The target was the VapC45 PIN like domain-containing protein from Sphaerotilaceae.

Target sequence: MKVMFDNNLSETIARAISVLSEEKDLAERVVHLQEVFPAHMADTAWMDGLGAQGSCWVVITRDQLSKRAGEERKAIRRNGLIAYVLDNQWASQTFWPMASRLVDWWPLIVQHARTARAGVYRVPWKMGTARQLTSC

Starting nanobody, numbered sequentially along its chain: QVQLQESGGGLVQAGGSLRLSCAASGSTSSIIIMGWYRQAPGKEREFVAGILSNGYTGYADSVKGRFTISRDNDTVYLQMNSLKPEDTAVYYCAAISLNLRGYGGGPDYWGQGTQVTVSS

The predicted pose of the binder on its target:
């Protein structure tokens, strides 16, 4: 699978996840949006770009995707993308706790993505005992 | 792999125009974005314009309305109009591929650059 990290997430964390994913063969390609797509390009444009390539893409973002009349959520679905939205509690975290928690979630995200339908899923800050990813 | 060859740079007076070309060769089917970056003396390399494989375009604020990026197969063009002395830089063609493994934190391929000089 191929993974896109949104520009509101650390390039360093995305790179670390890429290295860990290679070691465990979880993801073949990890890309950071700010380093790949120009910052002034609309989210739907790069989402349509990913869909045109015909690859299965996973998107990791802190953007709740609730603005612009849901155009980004529509673009995600029409392009067969699987988006994981880090909930609002992630925004109040400093670097090291956020990095650590994302590493803890990462194998579960990858496992979920292998059978998930295209759409948007919430990643709660608290993992809980169920450790479940829910459609939102 | 992919090779990028720029052409079209040169000296032009302020208010003038230039058209840059970038020819891509090699394993080009995996390229999702081709684009242009520039680096002025003493500054960091900065994004100018990009075009996705599906035709979508994006521009830096400093060039919007003056520069137009376009693509014909594996050749990308940058039409630069209303040039200003501040546009003086080495312009680099760049490409991003989806078929590479590991981390992609920026363009995977770069051209050698072409000088654009805008005199006042």
């Amino acid at each position: 699978m191929k993974v896109m990290f949104d520009n509101n997430l650390s390039e360093t964390i995305a790179r670390a996840i890429s290295v860990l994913s290679e070691e465990k063969d979880l993801a073949e390609r990890v890309v950071h949006l700010q380093e790949v797509f120009p910052a002034h390009m609309a989210d739907t444009a790069w989402m349509d770009g990913l869909g045109a390539q015909g690859s299965c893409w996973v998107v990791i973002t802190r953007d709740q995707l609730s603005k612009r009349a849901g155009e980004e959520r529509k673009a995600i679905r029409r392009n067969g993308l699987i988006a994981y939205v880090l909930d609002n509690q992630w925004a109040s975290q400093t670097f090291w706790p956020m990095a650590s928690r994302l590493v803890d979630w990462w194998p579960l995200i990858v496992q979920h993505a292998r059978t998930a339908r295209a759409g948007v899923y919430r990643v709660p800050w608290k993992m809980g005992t169920a450790r479940q990813l829910t459609s939102c | 792999q992919v090779q990028l060859q720029e052409s079209g740079g040169g000296l032009v007076q302020a208010g003038g125009s230039l058209r840059l070309s970038c020819a891509a060769s090699g394993s080009t089917s995996s390229i999702i974005i081709m684009g242009w970056y520039r680096q002025a003396p003493g500054k960091e390399r900065e994004f100018v314009a990009g075009i996705l494989s599906n035709g979508y375009t994006g521009y830096a604020d400093s060039v919007k309305g003056r520069f137009t990026i376009s693509r014909d197969n594996d050749t990308v063009y940058l039409q630069m109009n209303s040039l200003k002395p501040e546009d003086t830089a080495v312009y680099y063609c760049a490409a991003i591929s989806l078929n590479l493994r590991g981390y992609g934190g920026g363009p995977d391929y770069w051209g050698q650059g072409t000088q654009v000089t805008v005199s006042s």

All structures and binding effects described here were predicted by computation, and none was measured.

## Mutant 1: L100W and R101Y

Introduced into the binder's CDR3, L100W and R101Y lowered the predicted affinity relative to the starting design, which remained the baseline. The pair added two aromatic rings and removed a positive charge. Neither design could be placed reliably on the target, so no contact explained the loss.

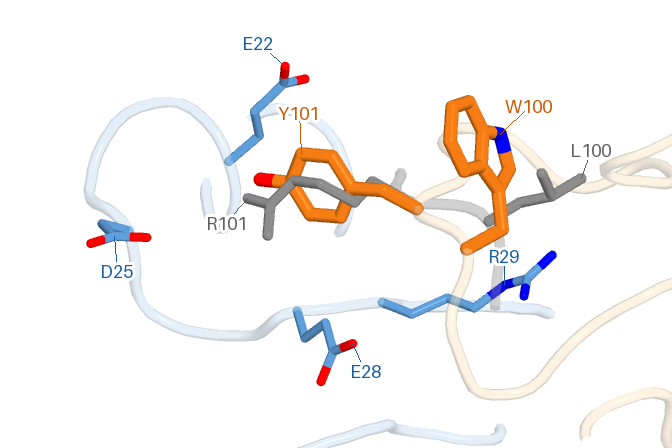
L100W and R101Y, with old side chains in gray, new ones in orange, and target E22, D25, E28 and R29 in blue. The close-ups each come from a single predicted structure, whose polar contacts are dashed; the text follows the consensus of the predictions, so the two can differ.

## Mutant 2: Y103N

Following Y103N in CDR3, the binder was predicted to bind more weakly than the baseline. Asparagine can form hydrogen bonds but lacks tyrosine's broad packing surface. Losing the ring may have been the cost, although the binding geometry was uncertain both before and after. Y103 was kept.

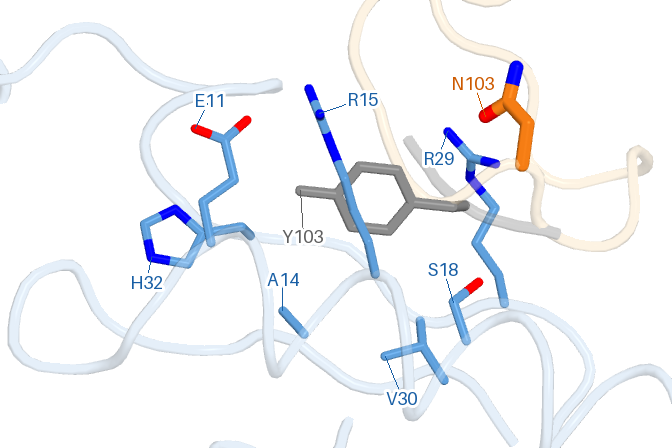
Y103N with target E11, A14, R15, S18, V30 and H32.

## Mutant 3: R101N and Y103E

With R101N and Y103E, modelled binding deteriorated against the baseline, and both were dropped. They made CDR3 more negative and again removed the ring at position 103. Without a dependable model of the complex, the effects of charge and shape could not be separated.

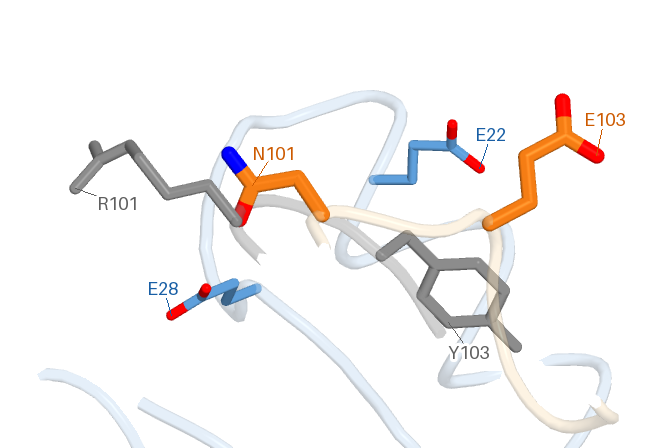
R101N and Y103E with target E22 and E28, the old binder superimposed on the new pose.

## Mutant 4: I96Y and L100W

The I96Y and L100W mutant was expected to be less able to bind the target than the baseline, which stood. Two aliphatic CDR3 side chains became larger aromatics, yet the added surface brought no well-defined binding mode. The cause of the decline stayed unknown.

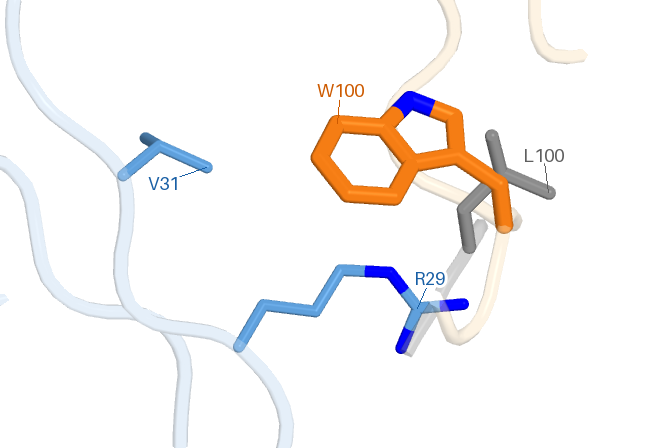
L100W with target R29 and V31.

## Mutant 5: I33Y and L52H

When the binder took I33Y in CDR1 and L52H in CDR2, its complex was predicted to form less readily. Both mutations exchanged a branched hydrophobic side chain for a more polar ring. The binder's placement remained unresolved, leaving no contacts to interpret, and neither mutation was retained.

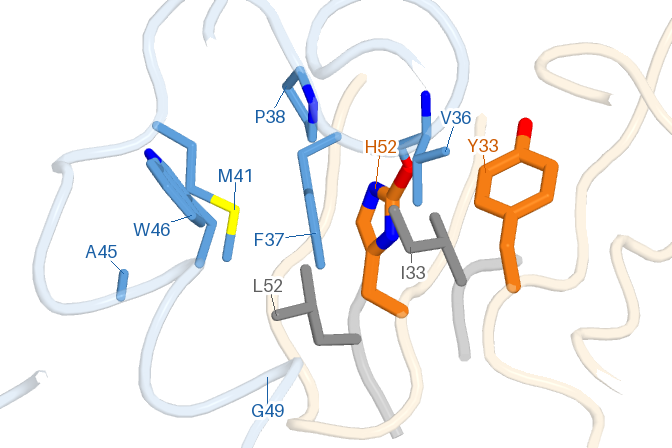
I33Y and L52H with target V36, F37, P38, M41 and A45.

## Mutant 6: G102R and G106Y

Carrying G102R and G106Y, the binder was computed to attach less firmly than the baseline. Glycine allows tight turns and close backbone approaches, so adding two large side chains may have restricted CDR3. No trustworthy structure was available to confirm this, and both glycines stayed.

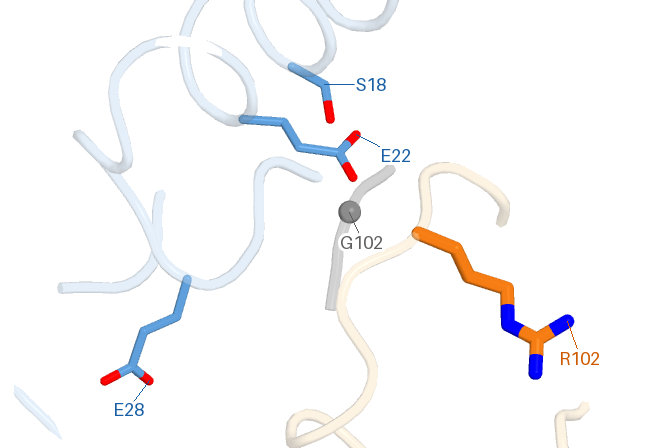
G102R with target S18, E22 and E28.

## Mutant 7: G102K

Introduced alone, G102K reduced the predicted affinity and was discarded. Its orientation on the target was again unclear. Both mutants with a long, positive side chain at this CDR3 position had now lost ground, which suggested that the charge, the bulk or the loss of glycine's flexibility was unwelcome.

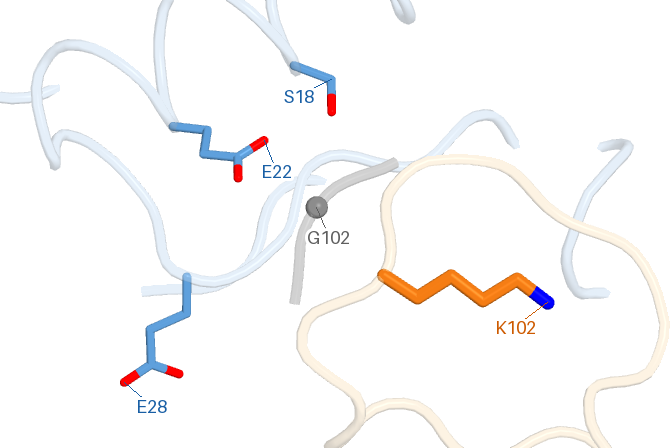
G102K with target S18, E22 and E28.

## Mutant 8: N54T

Following N54T in CDR2, the binder was predicted to bind more strongly, and this mutant became the baseline. Where the starting design had no settled position, the mutant took up a defined one, with binder T54 resting against target D48.

Threonine is branched close to the backbone and carries a methyl group, so it may have steadied the loop or fitted this helical surface better than asparagine. That small contact did not fully explain why the whole binder settled.

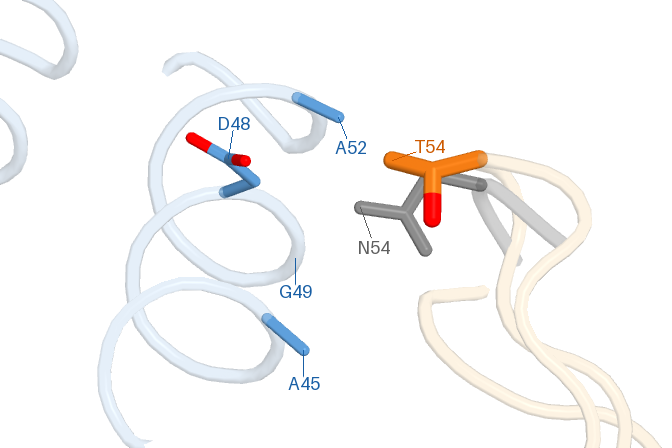
N54T with target A45, D48, G49 and A52.

## Mutant 9: S30G and G58I

With S30G in CDR1 and G58I in CDR2, modelled binding improved over the baseline, and both were carried forward alongside N54T. Binder position 30 only grazed target Q53, whether as serine or glycine. Binder G58 had made no consistent contact, whereas I58 packed against target M41, a natural hydrophobic partner for isoleucine.

Elsewhere, the backbone of binder S97 gained a hydrogen bond to target R29 and lost one to Q53. Binder I32 also came away from target Q53, and binder I33 from target V36. The new packing was a plausible source of the gain, but neither mutation was tested alone.

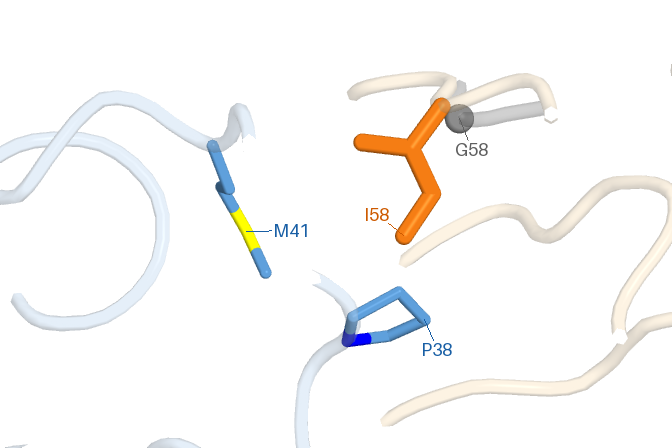
G58I with target P38 and M41.

## Mutant 10: Y56Q and Y103Q

The Y56Q and Y103Q mutant was expected to be far less able to bind, and it was set aside. In the baseline, Y56 of CDR2 lay against target M41 and A45. Y103 of CDR3 nestled among target A14, R15, S18, V30, H32 and E35, hydrogen bonding to E35 through its side chain and to S18 through its backbone.

With the glutamines, the binder could no longer be placed reliably. A flexible amide probably could not replace a ring's packing, although each position's share of the loss was unknown.

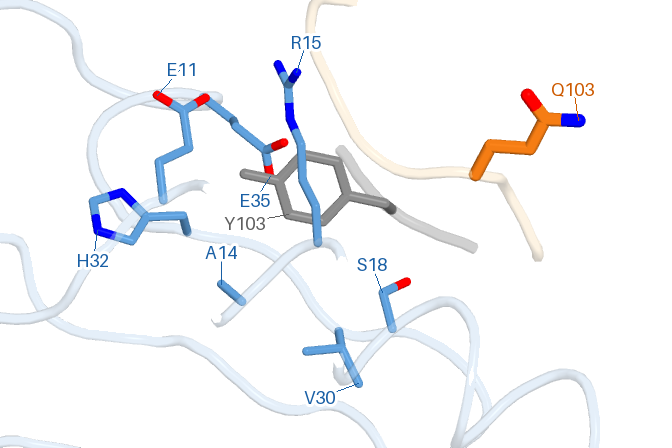
Y103Q with target A14, R15, S18, V30, H32 and E35.

## Mutant 11: Y103W and G104W

Introduced together into CDR3, Y103W and G104W cut the predicted affinity sharply. Binder Y103 had combined extensive packing with a hydrogen bond to target E35, while binder G104 had paired backbone to backbone with target V30.

The mutant had no clear binding mode. Tryptophan lacks tyrosine's hydroxyl, and two adjacent indoles may have been too bulky where the chains ran so close. The baseline was unchanged.

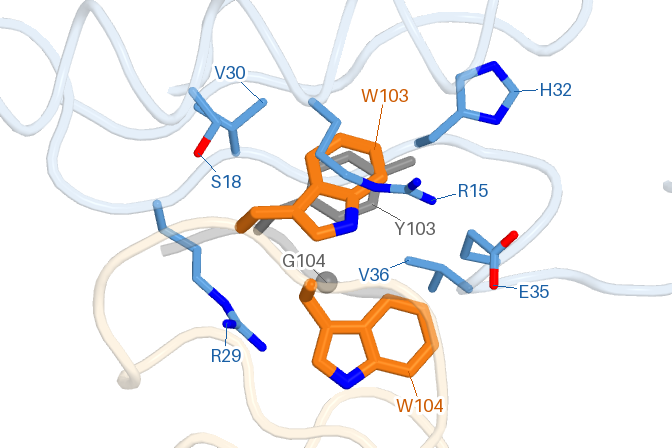
Y103W and G104W with target R15, S18, V30, H32 and E35.

## Mutant 12: I32N and L100Y

When the binder took I32N in CDR1 and L100Y in CDR3, its complex was predicted to form far less readily, and neither was kept. Binder I32 had sat against target F37 and G49, while binder L100 had only brushed target E28 and R29.

The mutant's geometry was unresolved. A polar asparagine may have been a poor partner for the target's phenylalanine, but the new ring at position 100 could also have caused the loss.

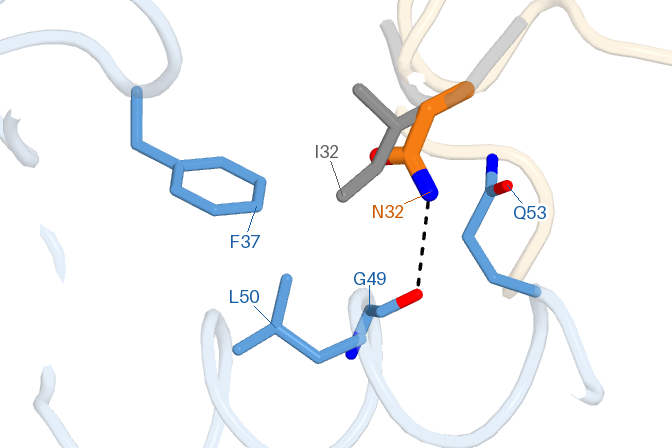
I32N with target F37, G49, L50 and Q53.

## Mutant 13: L100F

Carrying L100F alone, the binder was computed to attach far less firmly, so the leucine stayed. Binder L100 had made only glancing contact with target E28 and R29, yet phenylalanine left the complex without a defined arrangement.

Those light contacts did not explain so large an effect. Every mutant with an aromatic at position 100 had fared worse, and this one isolated the change, suggesting that a ring there disturbed the shape of CDR3.

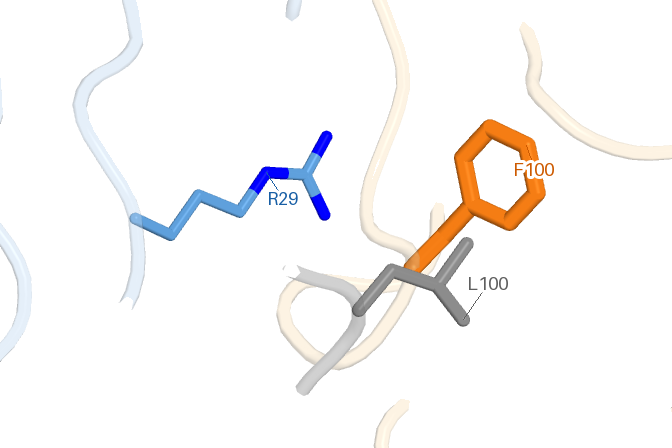
L100F with target R29.

## Mutant 14: L52S and N99W

Following L52S in CDR2 and N99W in CDR3, the binder was predicted to bind much more weakly, and the baseline stood. Binder L52 had leaned on target M41, and binder N99 had hydrogen bonded to target K2.

No dependable placement emerged for the mutant. Serine offers little hydrophobic surface to a methionine, and tryptophan has no side-chain oxygen to accept a hydrogen bond from lysine, so either mutation could have been responsible.

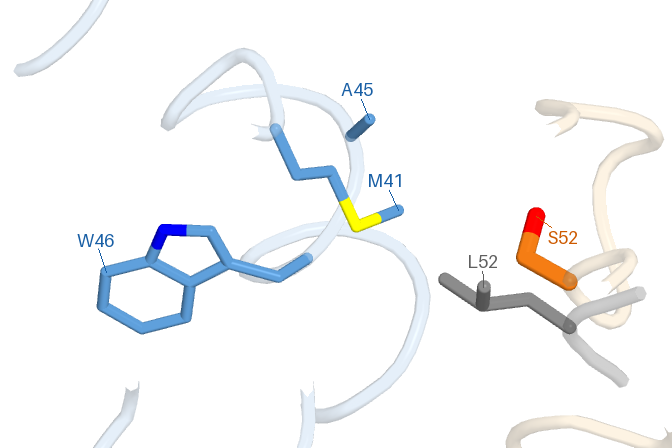
L52S with target M41, A45 and W46.

## Mutant 15: N99Y and G105K

With N99Y and G105K in CDR3, modelled binding fell below the baseline, and the pair was dropped. Binder N99 had hydrogen bonded to target K2; the tyrosine instead packed against that lysine and bonded to the backbone of target Q53. Binder G105 had skimmed target E35, whereas the lysine replacing it brought a positive charge close to target R15.

Binder I32 regained contact with target Q53, and binder G106 paired its backbone with that of target E35, but binder L98 lost its backbone hydrogen bond to target K2. Charge repulsion and the lost bonds may have outweighed the new contacts.

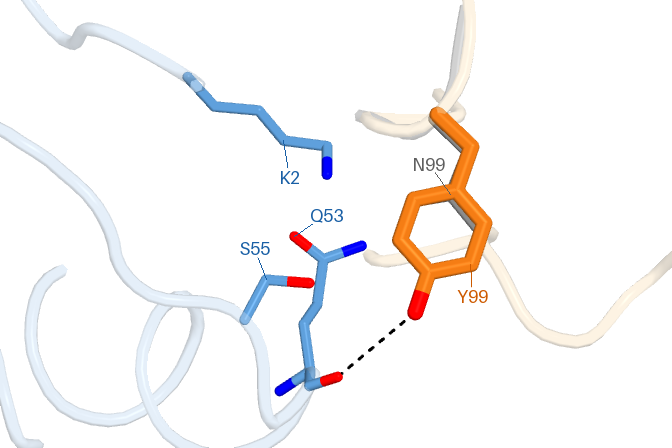
N99Y with target K2, Q53 and S55.

## Mutant 16: L52E and Y56L

The L52E and Y56L mutant was expected to be far less able to bind and was not adopted. Both original CDR2 residues had covered target M41, with the tyrosine also reaching target A45. After the change, the binder had no convincing position on the target. Glutamate is costly to bury against a hydrophobic patch, and leucine has less reach than tyrosine, so both may have contributed.

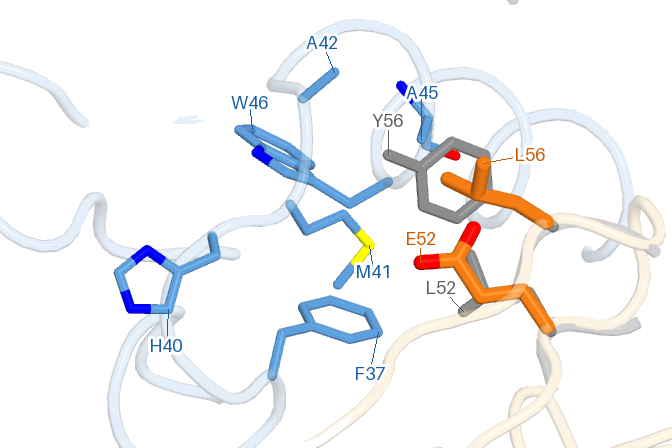
L52E and Y56L superimposed on the earlier design's pose, with target F37, H40, M41, A42, A45 and W46.

## Mutant 17: S97D

When the binder took S97D in CDR3, its complex was predicted to form far more readily, and this mutant became the baseline. Position 97 kept its backbone hydrogen bond to target R29. The gains appeared elsewhere: binder I32 packed against target Q53, and the backbone of binder L100 bonded to target R29.

Aspartate may have organized the loop or complemented the arginine's positive charge. No salt bridge from binder D97 was modelled, however, so the contacts only partly explained the size of the improvement.

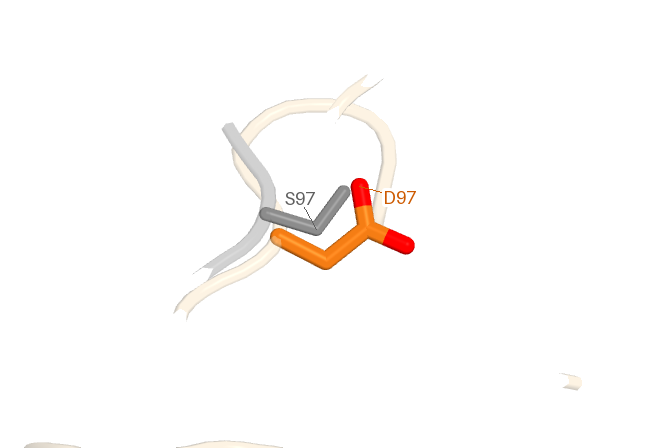
S97D, with no target residue near enough to be drawn.

## The resulting design

The best design overall carried S30G, N54T, G58I and S97D. It was predicted to bind far better than the starting nanobody, through a confidently modelled interface.

Final sequence: QVQLQESGGGLVQAGGSLRLSCAASGSTSGIIIMGWYRQAPGKEREFVAGILSTGYTIYADSVKGRFTISRDNDTVYLQMNSLKPEDTAVYYCAAIDLNLRGYGGGPDYWGQGTQVTVSS

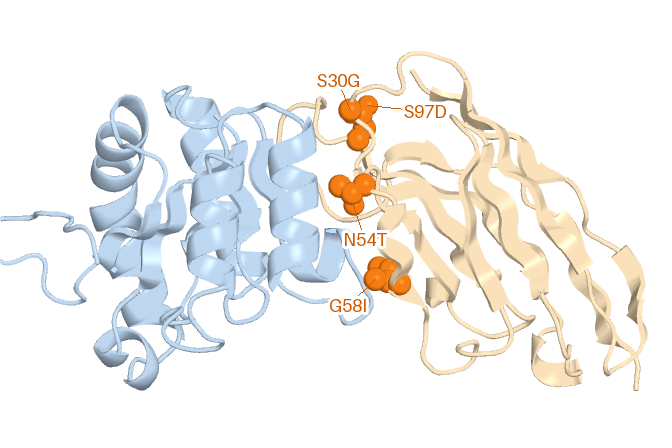
The whole final complex, with the target in pale blue, the binder in pale orange and side chains that differ from the start as orange spheres.

## What the predictions favored

The predictions favored hydrophobic cover for the target stretch from V36 to A45. Binder I32, I33, L52 and I58 gathered around target F37, while binder L52, Y56 and I58 covered target M41. Binder I96 met target V36, and the binder's framework F47 met target P38 and A39. Branched aliphatic side chains, flanked by these two aromatics, suited this surface. Nearby, threonine was preferred to asparagine at binder position 54, although its contact with target D48 was absent from the final model.

In CDR3, the predictions favored glycines at 102 and 104, whose backbones paired with target V30, and tyrosine at 103, which packed against the helix bearing target A14, R15 and S18 and hydrogen bonded to target E35. Binder L98 lay against target Q53 and W57, and binder N99 bonded to target K2. Charges were matched in salt bridges from binder R101 to target D25 and from binder D108 to target R29. Aspartate at binder position 97 gave the largest predicted gain from a single mutation.

The clearest changes to avoid in the binder, each tested alone, were L100F, G102K and Y103N. Less certain evidence from paired mutations argued against polar replacements at 32 and 52, loss of the ring at 56, bulk at 104 and a positive charge at 105 near target R15. Overall, the predictions favored keeping the hydrophobic patch covered and leaving CDR3 slim enough to lie against the target's backbone, with its tyrosine intact and no added aromatic rings.